A nanobody against a RelE/StbE family toxin

The surface this nanobody covers has two parts: a strand near the target's N-terminus, and a neighbouring pair of helices where hydrophobic side chains lie among arginines. The target is an addiction module toxin of the RelE/StbE family, from Nevskiaceae.

Target sequence: MKLRFTNRATRDLQRLRAFIADDNPLAARRKIDVLRRSIRTLLDQPQIGREIDQASGMRQWIAGDYVVRYFIDDQILTVNRIWHGKEERPALG

Starting nanobody: QVQLQESGGGLVQAGGSLRLSCAASGRTFSIGTVGWFRQAPGKEREFVATVLLILDFTVYADFVKGRFTLSRDNAKNMVYLQMNSLKPEDTAVYYCGATDSYLLTTNPEDYGYWGQGTQVTVSS

Computed backbone of the complex, before any changes:
């Protein structure tokens, strides 16, 4: 299974890092480590997320404090959006 | 365009250690993934380790997990492969490759940029 982040998801990660930066450096590193482990779990169990749009096959998975929107096509798992649960939920699509 | 240059190879005894470096220059802001591959004579280029740079998310080949560690210095555009507990079967030319997208992949065909390689020779 290959892993891809869309340009929007990359910007989401940049925003997540800014959101986490309010913590002390050690706590911030631990939160990023949890995110990495969540992505590993997603790659091992790609069907773990709930399908939220049948037409696109978009799935959503709540991984602790993080929400991941993704889809799978041709053995590529594409992260479309990713945010912290305390952030405003992005629109579908 | 992106240019990659490997360094740090050499001759080492079995059980020894080496640290390989991959230096990137050019349009380095466009690099999404950097991977290490190796090629022994008569064999195909083999995946070793890769990192998705935006998240420092790493994947290792099963045969090197626990012995090799990927790290990087973002300010210097450097990616490192620390190789410990080296074995004669680790002897190969090691290449770093890069993608210009945020695609984490173990397939060498997905990498668009390559360095020239650095020789690692592990003697018994």

All structures and binding changes here come from a computational model, and none is measured. Numbering runs sequentially along each chain, without an antibody scheme.

At the start, the binder's CDR2 (including positions 52 to 58) lies mainly against the helices. Its CDR3 (including 102 to 110) runs along the strand, hydrogen bonding backbone to backbone. Every swap is in the binder, and each design is built from and compared with the incumbent, the best so far.

1. The binder's L52 rests on the target's F5, L55 meets target L35 and R36, and D56 grazes target R17 and R36. Do L52E, L55P and D56F make it stick better? No, predicted binding is far worse. The model finds no reliable placement. A charge beside a phenyl ring and a proline constraining the loop are both plausible causes.

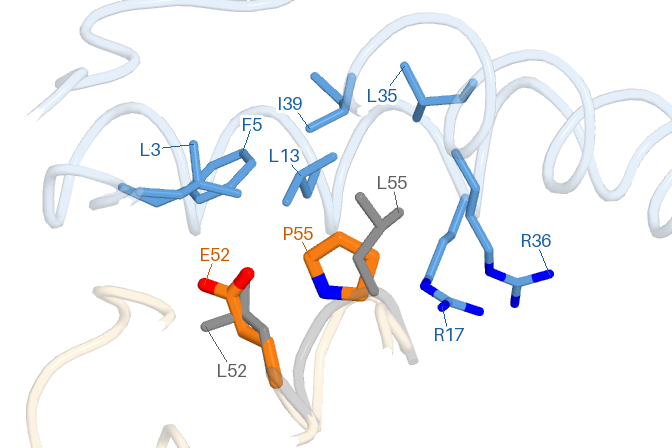
L55P and L52E near target F5, L35 and R36, with old side chains gray, new ones orange and target residues blue. The close-ups each come from a single predicted structure, whose polar contacts are dashed; the text goes by what most predictions agree on, which may be fewer bonds.

2. The binder's F57 lies against the target's R36, I39, R40 and L43, while D110 forms a salt bridge with target K2. Is the F57L, D110Y variant stronger or weaker? Much weaker, by prediction. No dependable pose emerges. Leucine offers less surface than the ring and tyrosine has no negative charge, so both loops may lose their hold.

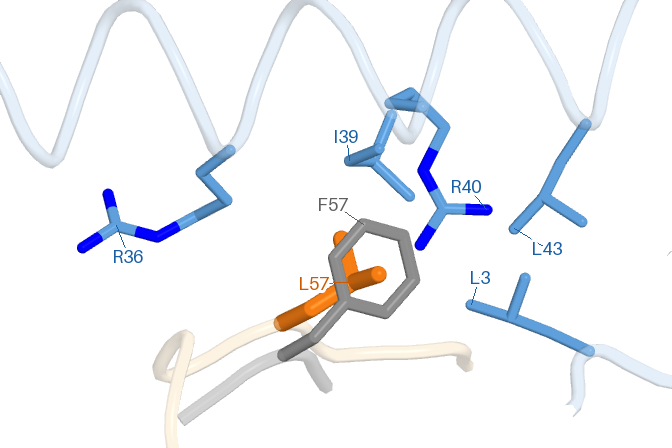
F57L beside target R36, I39, R40 and L43.

3. Would D56Y with F57H be a step backward, given that D56 only brushes target R17 and R36 while F57 covers the patch around target I39? Yes, a large one in the model. The complex becomes uncertain. Histidine keeps a ring but is more polar, which may suit this greasy patch poorly, though the tyrosine could also be responsible.

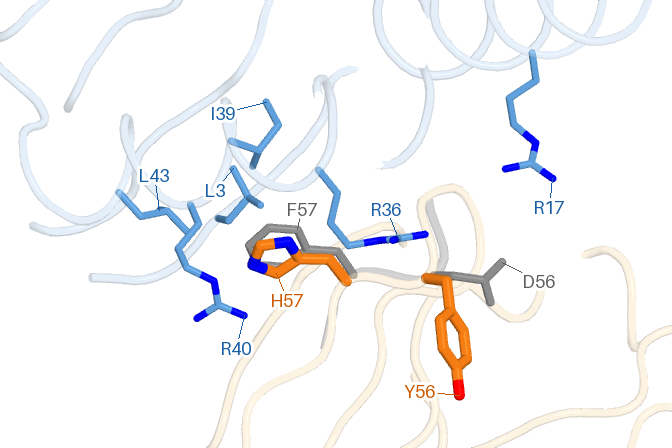
F57H and D56Y with target R17, R36, I39 and L43.

4. The binder's L104 touches the target's L3 and pairs with its backbone, and T105 touches target K2. Do L104F and T105W improve binding? No, it is predicted to worsen. The pose shifts, putting F104 on target R4 and W105 on L3. The backbone bonds to target L3 and F5 disappear, as does L103's contact with K2, and I54 trades target T10 for R17. The bulky rings appear to push CDR3 out of register.

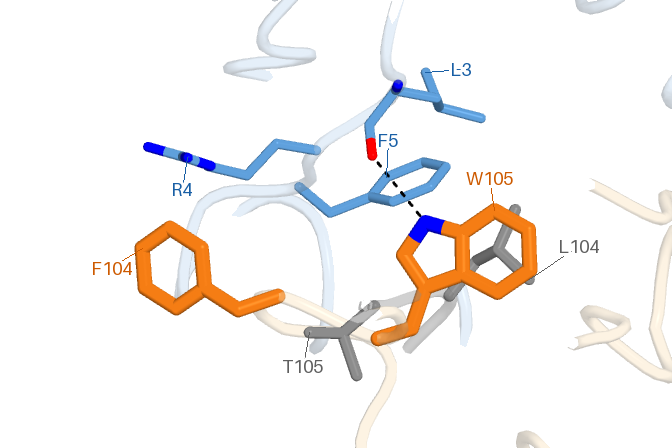
L104F and T105W along target L3, R4 and F5.

5. The binder's Y102 bonds to the backbone of target F5 and leans on F5 and T10. D56 is peripheral, and D110 pairs with target K2. Do D56P, Y102L and D110T give a stronger or weaker binder? A far weaker one, the model says. With no trustworthy pose to inspect, the missing acid and a stiffened CDR2 are only suspects.

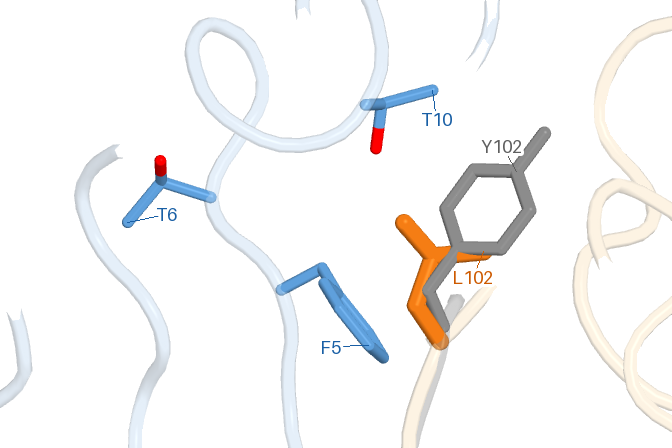
Y102L next to target F5 and T10.

6. The binder's L52 and Y102 both touch target F5, and L103 touches target K2. Would L52S, Y102L and L103T be a setback? Yes, computed binding falls sharply. The binder has no settled position. All three side chains shrink and two become polar, probably leaving too little hydrophobic cover for the strand.

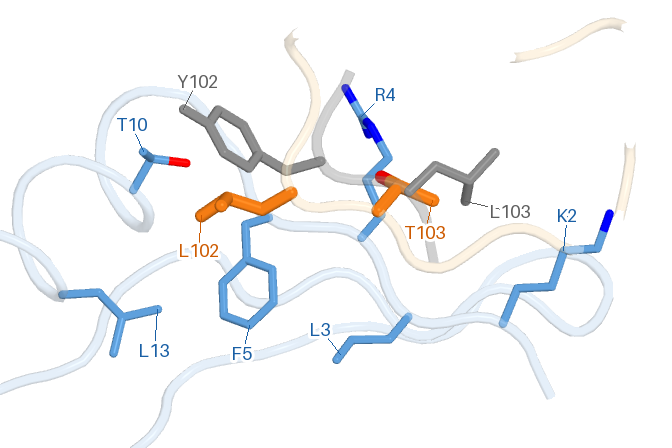
Y102L and L103T with target K2, F5 and T10.

7. The binder's L55 sits on target L35 and R36, F57 on the adjoining patch, and D110 at target K2. Do L55F, F57L and D110N help? No, the prediction is much worse. No convincing complex forms. Exchanging ring and leucine preserves CDR2's composition but changes its shape, while asparagine preserves the aspartate's shape but removes its charge. Either could matter.

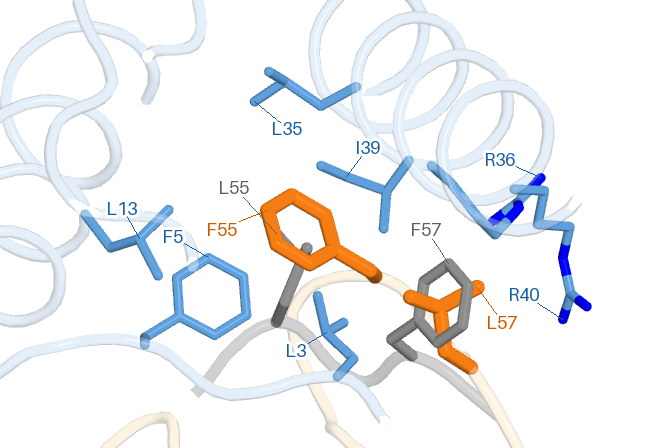
L55F and F57L against target L35, R36, I39 and R40.

8. Y102D replaces the ring on target F5 and T10, and D110E lengthens the acid paired with target K2. Is this design stronger or weaker? Far weaker, as modelled. Its placement is unreliable. Aspartate is an unlikely partner for a phenyl ring, and glutamate's extra reach may not suit the salt bridge, but the effects cannot be separated.

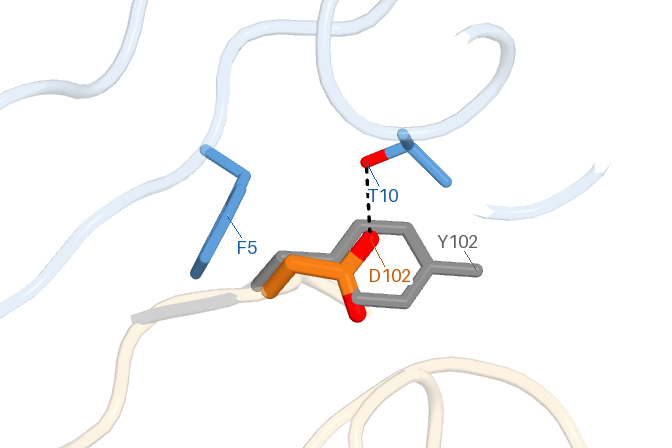
Y102D beside target F5 and T10.

9. Would L52I, at the contact with target F5, and D56Q, at the fringe near target R17 and R36, be a step backward? Yes, predicted binding drops steeply. These mild swaps leave no credible pose, and the contacts do not explain why. Branching at 52 or the loss of an acid near the arginines may matter.

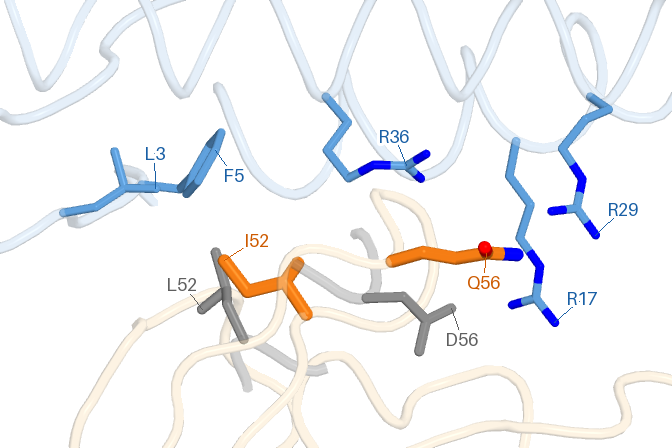
L52I and D56Q with target F5, R17 and R36.

10. The binder's L55 nestles against target L35 and R36, and T105 against target K2. Do L55Y and T105E tighten binding? No, it is expected to be far worse. The model cannot place the binder with confidence. An acid near a lysine looks attractive, but it may fit badly, or tyrosine may crowd the space between the helices.

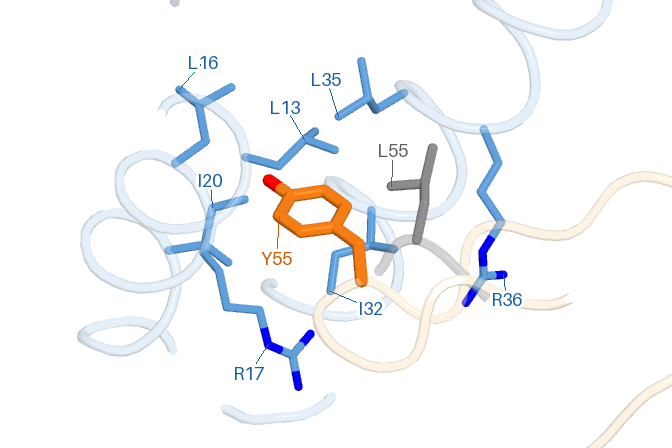
L55Y among target L13, I32, L35 and R36.

11. The binder's Y102 and L104 pair with the backbones of target F5 and L3 and touch those residues, with Y102 also on T10. Is the Y102V, L104V variant stronger or weaker? Stronger, in the prediction. The valines retain these contacts. L55 gains target L13 and L103 gains target R4, while I54 leaves T10. Valine favors an extended backbone, so the pair may steady CDR3 against the strand. This design becomes the incumbent, carrying both swaps forward.

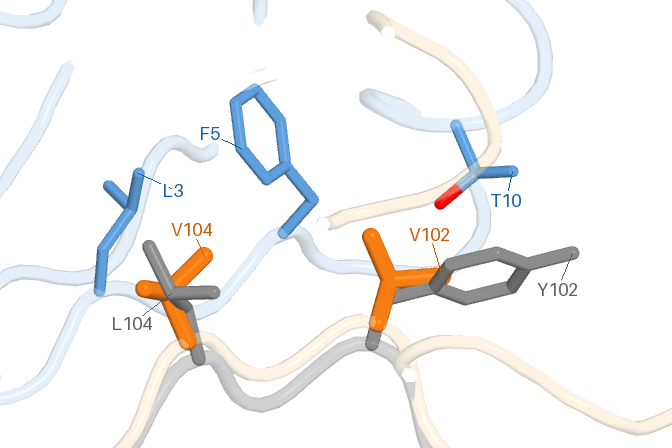
Y102V and L104V along target L3, F5 and T10.

12. In the incumbent, D56 makes a salt bridge and a backbone hydrogen bond with target R36, and the valines sit on target F5, T10 and L3. Would D56E, V102F and V104D lose ground? Yes, a great deal by computation. E56 keeps both links, and F102 keeps its backbone bond but no longer rests against F5. D104 loses its pairing with L3, and T105 and D110 release target K2. The damage seems to lie in CDR3, perhaps from placing a charge beside a leucine.

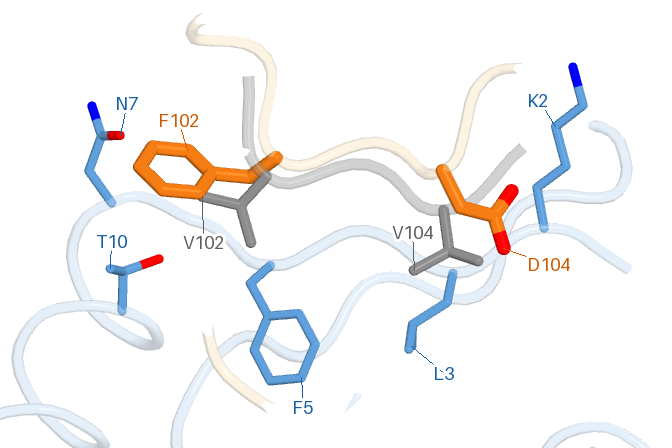
V102F and V104D with target K2, L3, F5 and T10.

13. The binder's I54 touches target L13 and Q14 and has a backbone bond with R17. F57 covers the patch around target I39, and V102 meets target F5 and T10. Do I54E, F57N and V102L improve the grip? No, the modelled grip is far poorer. No clear pose remains. Making two hydrophobic CDR2 contacts polar is a likely cause.

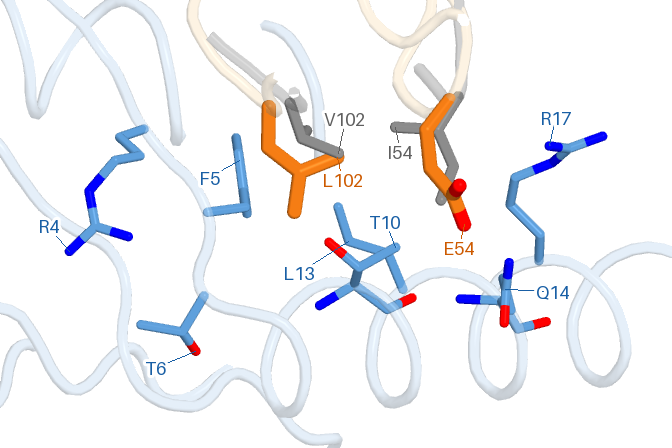
V102L and I54E near target F5, T10, L13 and Q14.

14. The binder's V102 lies on target F5 and T10, L103 on target K2 and R4, and D110 at K2. Is the V102I, L103W, D110L design stronger or weaker? Predicted to be much weaker. Its position on the target is uncertain. Tryptophan may be too large here, and leucine cannot replace the salt bridge.

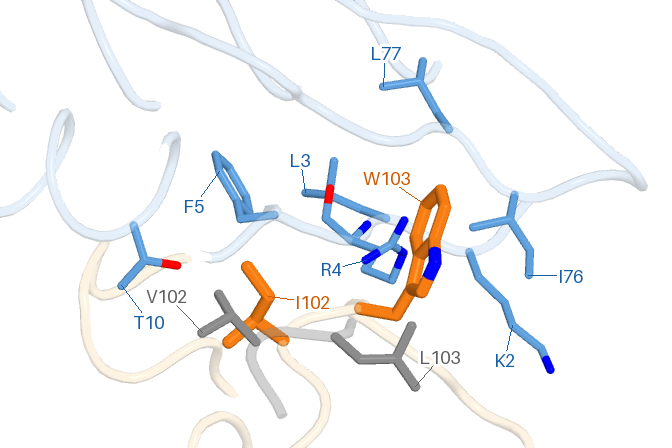
L103W and V102I with target K2, R4, F5 and T10.

15. The binder's T106, N107 and P108 have no lasting contact with the target. Would T106K, N107D and P108K be a step backward? No, a predicted step forward. D107 settles against target K2 and forms a salt bridge, while neither new lysine makes steady contact. The added pairing is the likeliest reason, although removing proline may also relax the loop. All three swaps enter the incumbent.

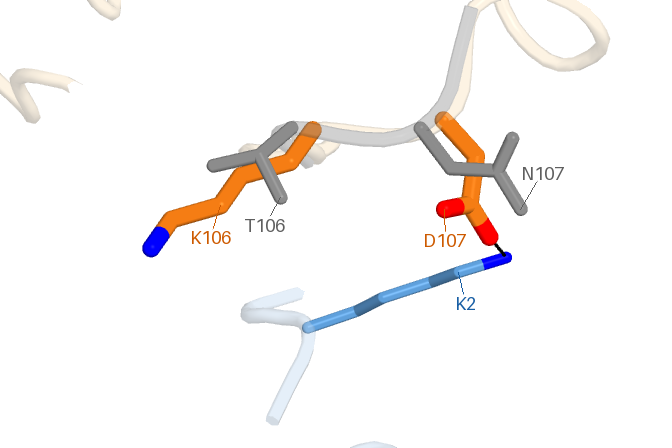
N107D and T106K near target K2.

16. The binder's L103 touches target K2 and R4, whereas F29 in CDR1 and E109 make no steady contact. Do F29S, L103I and E109K make it stick better? Yes, computed binding improves. I103 keeps both partners, and S29 and K109 stay clear. D110 now also rests against K2, while V104 keeps only its backbone bond to target L3. Isoleucine may favor the strand shape, but these small changes do not settle the cause. This design is the new incumbent.

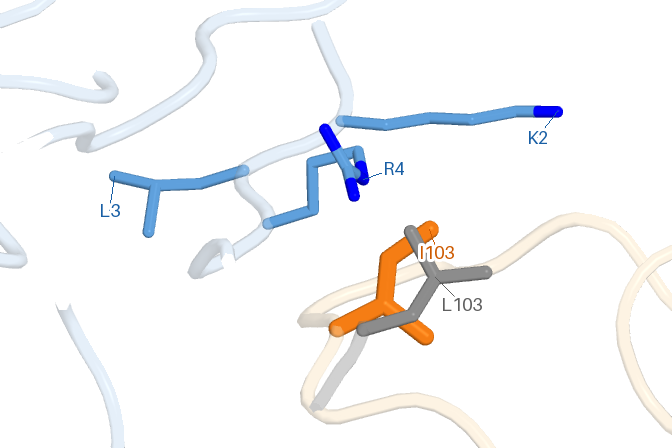
L103I beside target K2, L3 and R4.

17. The binder's L52 touches target F5, F57 spans target R36, I39, R40 and L43, and V104 pairs with target L3. Do L52F, F57I and V104A strengthen or weaken binding? They are predicted to weaken it greatly. F52 adds target L13 and I103 adds L3, but I57 reaches only R36 and I39, and A104 disengages. T58 loses its backbone bond with target R40, and V102 comes off F5. The smaller side chains may loosen both loops, or the ring at 52 may displace V102.

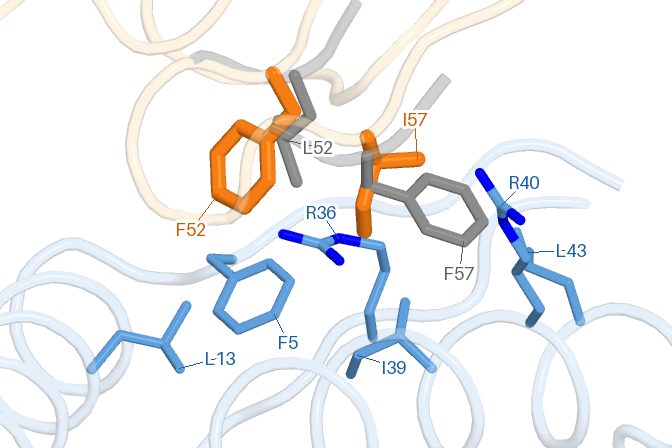
F57I and L52F with target F5, L13, I39 and L43.

18. Here D56 only skims target R36, V102 lies on target F5 and T10, and I103 on target K2 and R4. Would D56N, V102W and I103Y be a setback? Yes, a large predicted one. N56 gains a backbone bond with R36, W102 keeps the valine's contacts, and V104 regains its packing on target L3. However, Y103 holds only R4, and D107 and D110 no longer press against K2. Looser packing around that lysine may outweigh the gains.

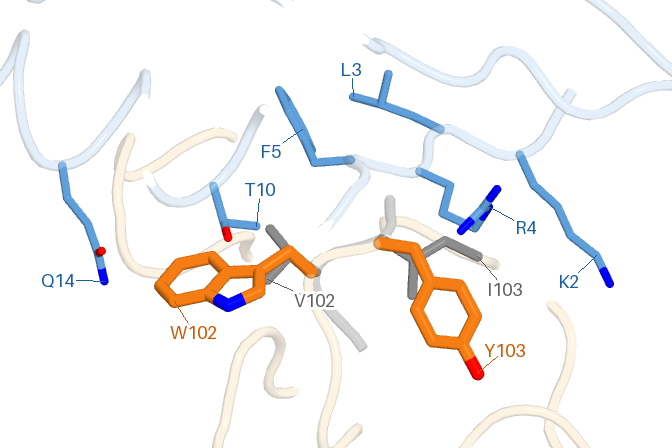
V102W and I103Y with target K2, R4, F5 and T10.

19. Do V102D, at target F5 and T10, and I103E, at target K2 and R4, improve binding? No, it worsens in the model. D102 stays on F5 and hydrogen bonds to T10, I54 touches target Q14, and V104 packs against target L3. Yet E103 touches only R4, and D107 and D110 again lose their close fit with K2. Opposite charge apparently does not make up for hydrophobic packing here.

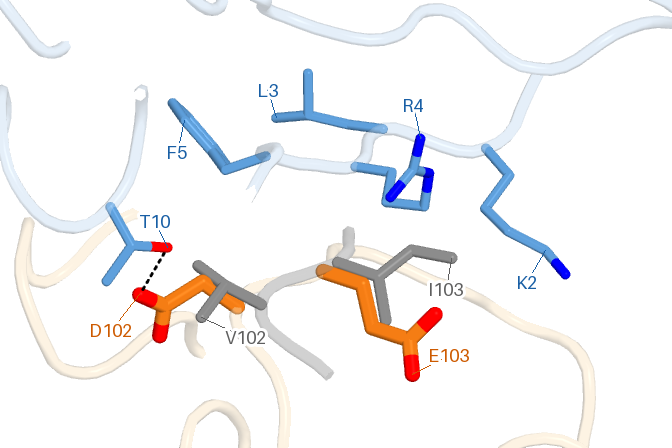
V102D and I103E along target K2, R4, F5 and T10.

The best is design 16, which carries F29S, Y102V, L103I, L104V, T106K, N107D, P108K and E109K. It is predicted to bind far better than the starting nanobody, with a confidently modelled interface.

Its sequence: QVQLQESGGGLVQAGGSLRLSCAASGRTSSIGTVGWFRQAPGKEREFVATVLLILDFTVYADFVKGRFTLSRDNAKNMVYLQMNSLKPEDTAVYYCGATDSVIVTKDKKDYGYWGQGTQVTVSS

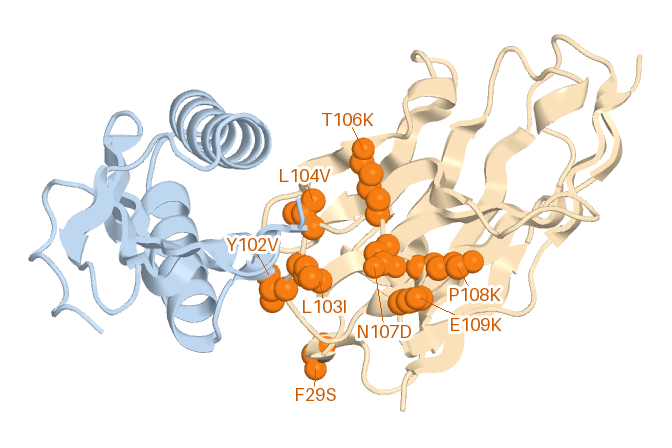
The whole final complex, with the target pale blue, the binder pale orange and side chains that differ from the start as orange spheres.

Every design changes several positions, so the preferences of single residues remain inferences. On the helical side, the predictions favor keeping the binder's hydrophobic CDR2 intact: L52 on target F5, I54 on L13, L55 on L13 and L35, and the F57 ring across R36, I39, R40 and L43. Backbone hydrogen bonds from binder 54, 55 and 58 engage target R17, R36 and R40.

Along the strand, they favor compact, beta-branched hydrophobic side chains at binder 102 to 104, with 102 and 104 pairing with the backbones of target F5 and L3. Target K2 is best served by packing from binder I103 and T105 together with aspartates at 107 and 110. The predictions argue against adding bulky rings or acids at 102 to 105, shrinking F57 or making it polar, and replacing D110.